# Fitting a minibinder to a rubrerythrin domain

A phenylalanine closes the target's chain, at the tip of a short tail that lies beside a broad face of helices. Tail and face, together with a nearby loop, form the site studied here. The target is a rubrerythrin diiron-binding domain-containing protein from Pelodictyon luteolum, and the binder is a 78-residue miniprotein with three helices.

Target sequence: MSLSSITSKDLLGRLQNAIYLEETGIALYTKHLANTLFFSGFSASKRLRMQEILALLASESKGHEAALYNVIEFVNSSGLDVYPREF

Starting binder: ESKKREALAILKAQKERLEGRKGGGDRRVIEALQELVELFDDDDNDRPWDVIGSLIDFHRKLKRMIISLIDSVLAKLQ

Folding the sequences together gives this model.
């Protein structure tokens, strides 16, 4: 049977990598792109709206992190060693 | 048992939130990004639109990856 399963250890590593990517996105939205807009030539109203959009992206990424931590908590506490690979 | 049922409910709710079916923040984010695209003037070249498109793609791909990871857990529990 070709492998359609993944170990809990590998699944946890993928979940933790997803958290890393979300944190990278939050830093991108709240630090790097916000700084670029601060020094940009866009009008004040465009800068304000773009900053609001970046804040929405950061807020959504924080919600994704909460979901990922819930999944990690389940996997760590479940005692299950192998999961179907759905990716 | 009641722990398994609770875990299923939490994971299903998280998946539904990511999919945007309950009017979650994901739909608001996508609509806001589309509004941002519409607000840009055309006096620059199309390079700012490439950056915005890349952000949309990144966000969507990350969401799909997270949903797939949740599905692996749900498939085990079901």
């Amino acid at each position: 049977m070709s492998l359609s399963s993944i170990t809990s250890k590998d699944l946890l590593g993928r979940l933790q990598n997803a958290i890393y990517l979300e944190e990278t996105g939050i830093a991108l939205y709240t630090k790097h792109l916000a700084n670029t807009l601060f020094f940009s030539g866009f009008s004040a109203s465009k800068r304000l709206r773009m900053q609001e959009i970046l804040a929405l992206l950061a807020s959504e990424s924080k919600g994704h992190e909460a979901a990922l931590y819930n999944v990690i908590e389940f996997v760590n506490s479940s005692g299950l060693d192998v999961y179907p690979r759905e990716f | 048992e009641s722990k398994k049922r609770e875990a299923l409910a939490i994971l299903k709710a998280q998946k539904e939130r990511l999919e945007g079916r309950k009017g979650g923040g994901d739909r608001r984010v996508i609509e806001a990004l589309q509004e941002l695209v519409e607000l840009f003037d055309d006096d620059d070249n199309d390079r700012p639109w490439d950056v915005i498109g890349s952000l949309i793609d990144f966000h969507r791909k990350l969401k799909r990856m997270i949903i797939s990871l949740i599905d692996s857990v749900l498939a085990k529990l079901q």

Every structure and every shift in binding described here comes from prediction, with nothing measured. Each mutant is compared with the template, meaning the best design so far, and its substitutions are carried forward only if it ranks better.

## The target's tail and the binder's first helix

What happens when S72→G removes a small side chain from the binder's third helix? The mutant ranks worse. The serine hydrogen-bonds to the backbone of target P84 and E86, whereas the glycine version cannot be placed on the target with confidence. Losing the hydroxyl probably loosens the hold on the tail, and glycine may also weaken the helix.

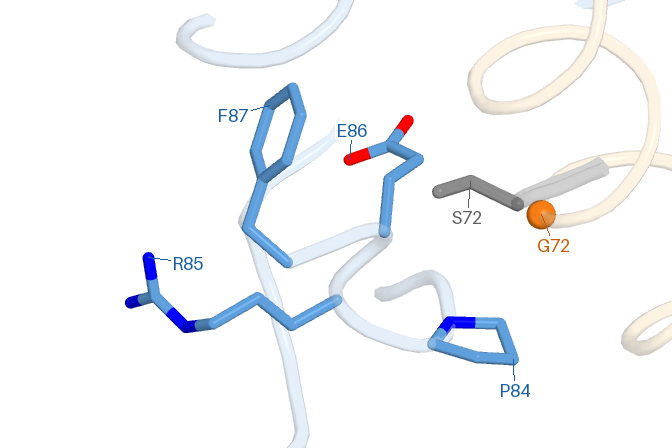
S72→G beside target P84, R85, E86 and F87, with the old side chain in gray, the new one in orange and target residues in blue. Dashes in these pictures mark polar contacts in a single prediction; only those that persist from model to model count as bonds in the text.

How does the first helix respond to L18→V? This mutant ranks better and becomes the template. Valine rests against target H64 just as leucine does, so the visible gains lie nearby: binder L11 reaches target F74, and binder Q14 meets target N70 and hydrogen-bonds to it. The shorter side chain may let the helix settle closer.

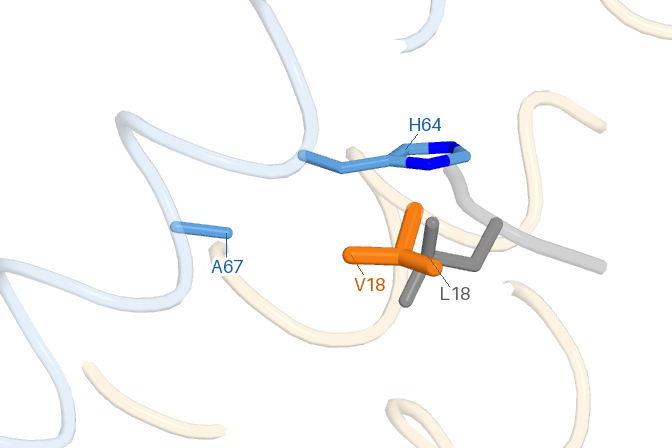
L18→V with target H64 and A67.

Does A7→P, near the start of the same helix, make a difference? The ranking hardly moves, and alanine stays. Both residues touch target F74, and binder F58 picks up target G25. Proline often disrupts a helix, but it may be tolerated this close to the end.

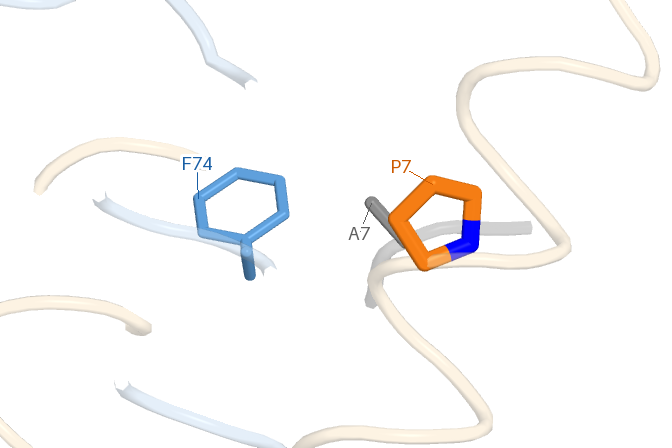
A7→P next to target F74.

What about S72→N, which offers an amide in place of the hydroxyl? It ranks worse. Asparagine lies against target R85 and E86 and still bonds to the E86 backbone, but the bond to P84 is gone. Binder L69 also loses target F87, and binder V29 loses target L56. Together with the glycine result, this suggests that the tail suits a polar group of serine's size.

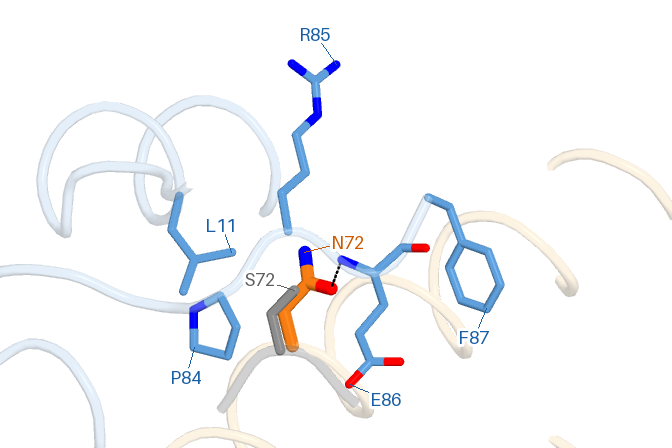
S72→N among target L11, P84, R85, E86 and F87.

## The central face and its edges

How do F40→L in the binder's loop and I66→G and L69→M in its third helix fare together? The mutant ranks far worse. The new leucine keeps target F42 and M50, and the methionine keeps target L11, R14, L15 and F87. Isoleucine 66, however, spans target A18, E22 and L68, while glycine only grazes L68. The resulting hollow is a plausible cause, though the substitutions cannot be judged separately.

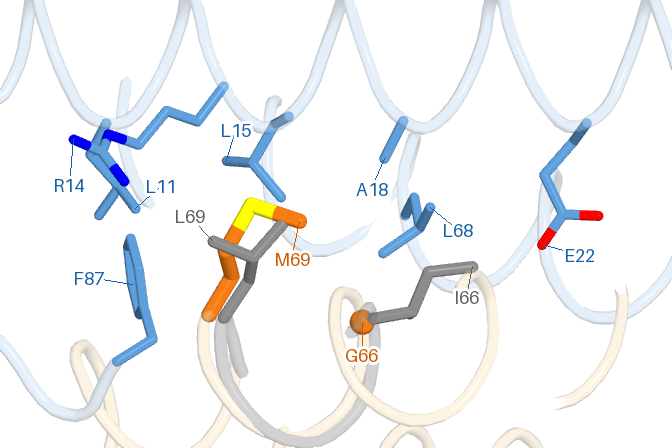
L69→M and I66→G with target L11, R14, L15, A18, E22, L68 and F87.

What follows from Q14→Y, R28→F and I66→N, one in each helix? The result ranks far worse, and no reliable arrangement of the complex emerges. In the template, binder Q14 hydrogen-bonds to target N70, binder R28 only brushes target L56, and binder I66 sits in a largely nonpolar patch. An amide could be costly in that patch, but the aromatic substitutions may share the blame.

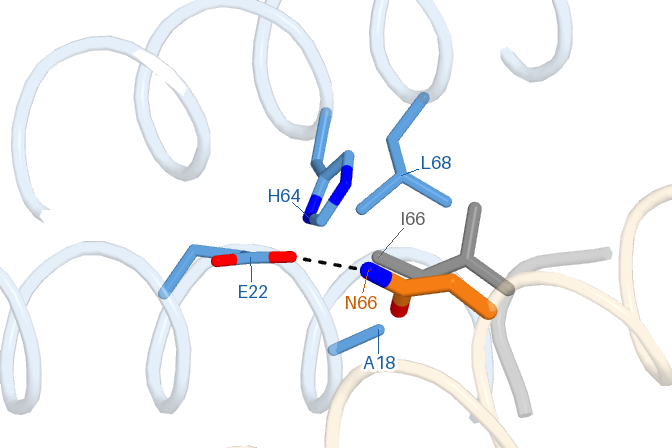
I66→N facing target A18, E22, H64 and L68.

Near the binder's far end, what does K76→I do? It ranks worse. Lysine lies along target L80, V82, Y83 and P84 and hydrogen-bonds to the V82 backbone. Isoleucine keeps the other neighbors but loses V82, and binder V73 parts from target Y83. The position seems to benefit from a long nonpolar stem ending in a hydrogen-bond donor.

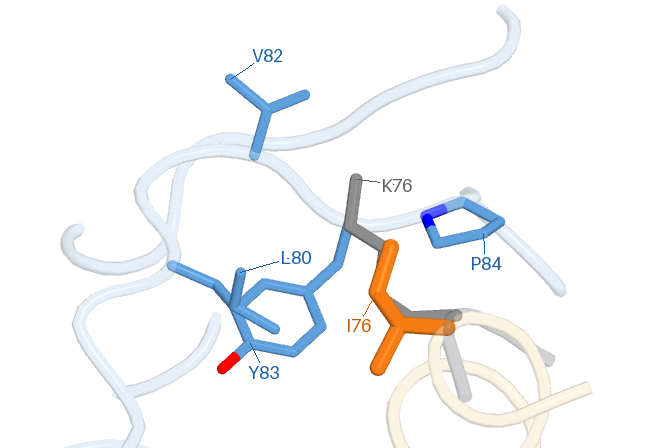
K76→I beside target L80, V82, Y83 and P84.

Where does a mutant land with V18→Y, V29→K in the second helix and L39→W in the loop? It ranks far worse. Tyrosine still meets target H64, lysine trades target L56 for L57 while staying by E60, and tryptophan keeps target K46, R49 and M50. Yet the contacts with target F74 and N70 that arrived with V18 disappear. Crowding at binder position 18 would fit, although this combination cannot establish it.

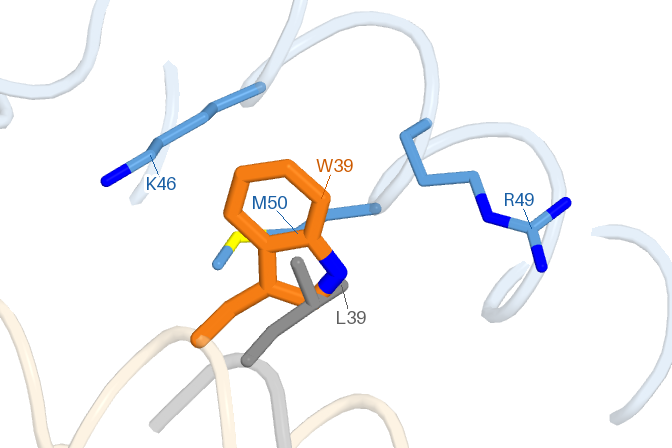
L39→W against target K46, R49 and M50.

And I66→F, made alone? This too ranks far worse. The ring touches target A67 and L68 but abandons A18 and E22. Binder Q14, R17 and V29 each lose a partner, and new loop contacts, including a salt bridge from binder D42 to target K46, evidently do not compensate. Being hydrophobic appears insufficient at position 66, where isoleucine's shape probably matters.

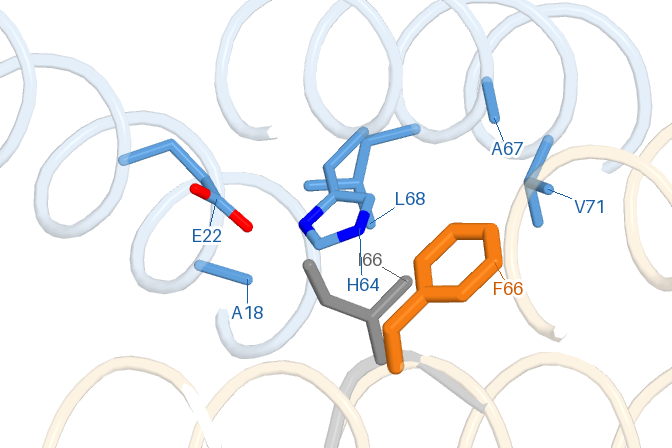
I66→F among target A18, E22, H64, A67, L68 and V71.

## The first helix, the loop and the tail pocket

What does V18→E bring to the first helix? It ranks far worse. Glutamate forms a hydrogen bond with target H64, but binder L11 loses target F74 and binder Q14 loses target N70. Leucine, tyrosine and glutamate are all longer than valine, and all lack these contacts, so compactness seems to count for more than a bond to the histidine.

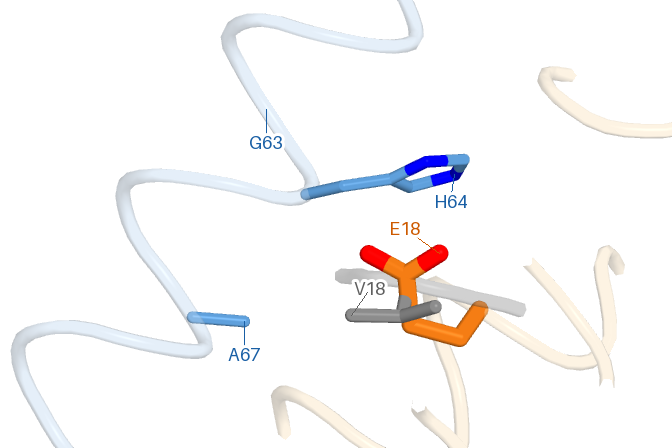
V18→E with target G63, H64 and A67.

Is the binder's loop sensitive to N45→D? The mutant ranks about level with the template, so asparagine remains. Asparagine touches target G41 and F42, whereas aspartate finds no lasting partner. Those contacts apparently contribute little to predicted binding.

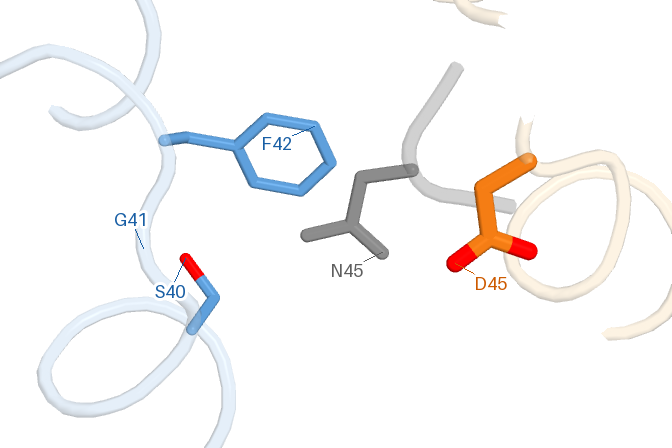
N45→D near target S40, G41 and F42.

What is the joint effect of L11→D, L33→K and I56→L, spread over the binder's helices? They rank worse. The original leucines touch target V71 and F74 and target L57, respectively, but neither charged replacement holds a contact. The new L56 reaches target L57, and the first helix appears to shift, with binder E6 and I10 taking over target F74. Putting charges against nonpolar surfaces is a likely cost, though no substitution is isolated.

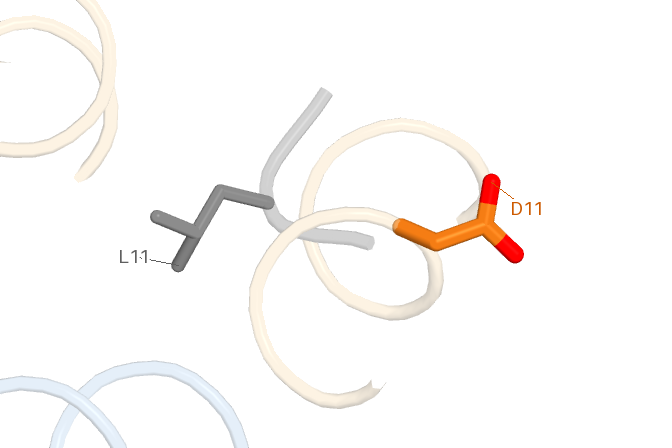
L11→D, with the old binder laid onto the new pose and no target residue near enough to draw.

How does Q14→M compare, exchanging the amide for a nonpolar chain of similar length? It ranks worse. Methionine stays against target A67 and N70, but it loses target V71 and the hydrogen bond to N70. Binder R17 also leaves target G63. Glutamine probably helps position the helix by combining packing with a directional bond.

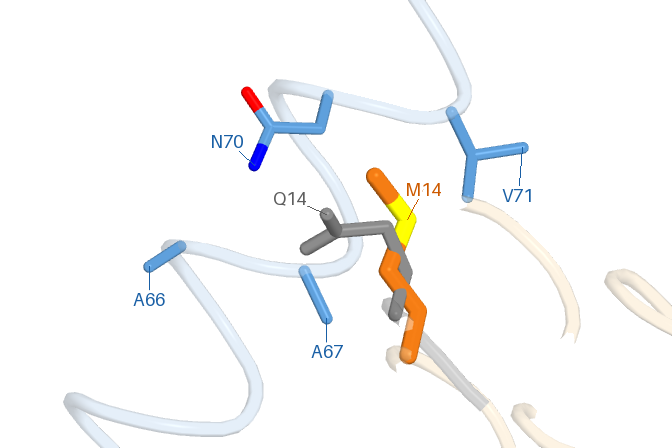
Q14→M beside target A66, A67, N70 and V71.

What becomes of the design with L69→P in the third helix? It ranks far worse, and the binder's placement is left uncertain. Leucine fills a pocket formed by target L11, R14, L15 and F87. Proline has less reach and lacks the backbone NH needed within a helix, so it may both empty the pocket and bend the helix.

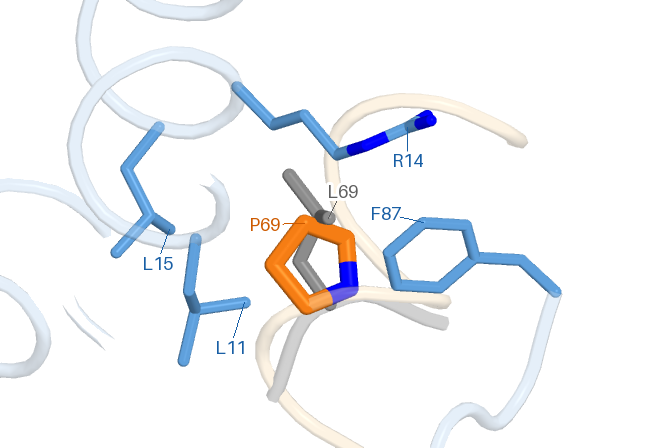
L69→P at target L11, R14, L15 and F87.

## The binder's loop and the helices around it

Does L39→I, a swap between isomers, matter on its own? The ranking is essentially unchanged, and leucine is kept. Both side chains lie against target K46, R49 and M50, which suggests that this edge accepts either branching pattern.

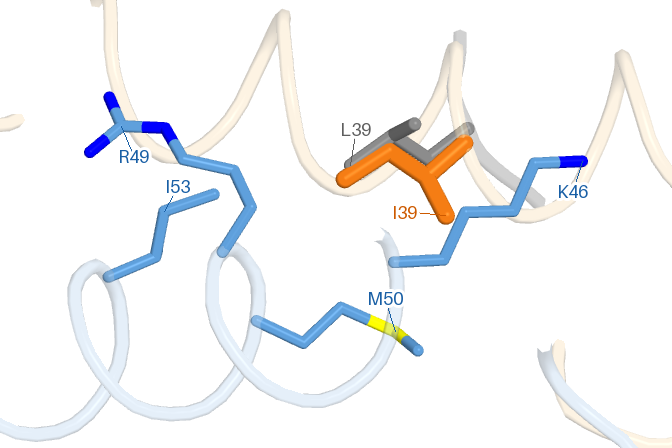
L39→I with target K46, R49, M50 and I53.

One residue along, what does F40→P do? The mutant ranks better and takes over as the template. Phenylalanine touches target F42 and M50, while proline makes no persistent contact, and binder E35 and L39 also let go of target R49. In exchange, binder W49 meets target F42, binder L33 meets target I53, and binder I52 meets target L54. Proline may reshape the loop so that its neighbors fit more closely.

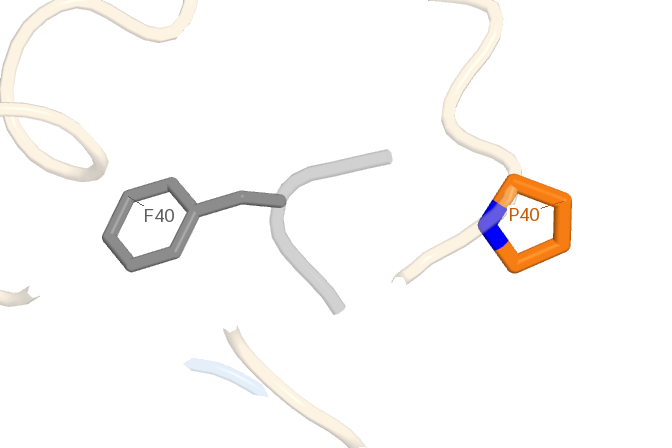
F40→P, with the old binder laid onto the new pose and no target residue within drawing range.

How does this template take L11→F, L39→I and K76→R together? The combination ranks far worse. Phenylalanine keeps target V71 and F74 and adds N70, while binder Q14 loses its hydrogen bond to that same N70. Isoleucine only skims target K46, and arginine preserves the bond to the target V82 backbone. The ring may intrude on the glutamine, but the contacts do not settle which substitution is responsible.

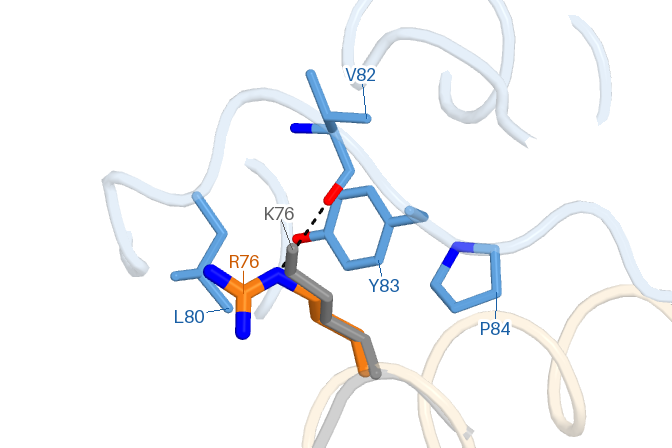
K76→R along target L80, V82, Y83 and P84.

What of K4→R in the first helix, L39→I in the loop and H59→Y in the third helix? This mutant ranks better, and all its substitutions are kept. Neither residue at position 4 engages the target. Histidine hydrogen-bonds to target Y29 and E60; tyrosine gives up those bonds, stays against target Y29 and L57, and reaches across to touch and hydrogen-bond to target H64. Binder I39 and L36 gain backbone hydrogen bonds with target K46, while binder W49 and I52 lose target F42 and L54. Tyrosine's reach is an appealing explanation, but the credit belongs to the set.

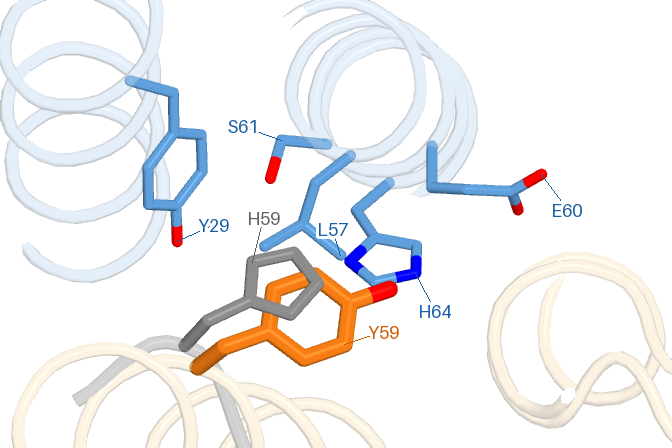
H59→Y among target Y29, L57, E60, S61 and H64.

## What the target asks of a binder

The best design overall carries K4→R, L18→V, L39→I, F40→P and H59→Y. It ranks far better than the start, and its interface is predicted with confidence.

Final binder: ESKRREALAILKAQKERVEGRKGGGDRRVIEALQELVEIPDDDDNDRPWDVIGSLIDFYRKLKRMIISLIDSVLAKLQ

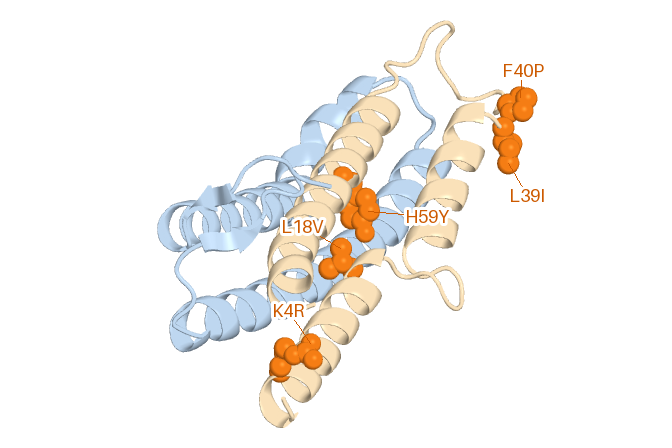
The whole final complex, with the target in pale blue, the binder in pale orange and side chains that differ from the start as orange spheres.

The predictions favor a third helix with well-fitted aliphatic side chains: binder I66 against target A18, E22 and L68, and binder L69 in the pocket beside target F87. Along the tail, they favor hydrogen bonds to the target's backbone, from a small serine at binder position 72 and a long lysine at 76.

On the binder's first helix, the preferred pairing is a compact valine at 18, facing target H64, and a glutamine at 14, bonded to target N70. Leucines at binder positions 11 and 33 and tyrosine at 59 suit their surroundings, though their evidence comes only from combined substitutions. The binder's loop is more forgiving at 39 and 45, and it does better with proline than phenylalanine at 40.

The predictions argue against longer side chains at binder position 18, an aromatic ring at 66, proline at 69, and removing the hydrogen-bonding groups at 14, 72 or 76. Less directly, they discourage a small or polar residue at 66 and charges at 11 and 33.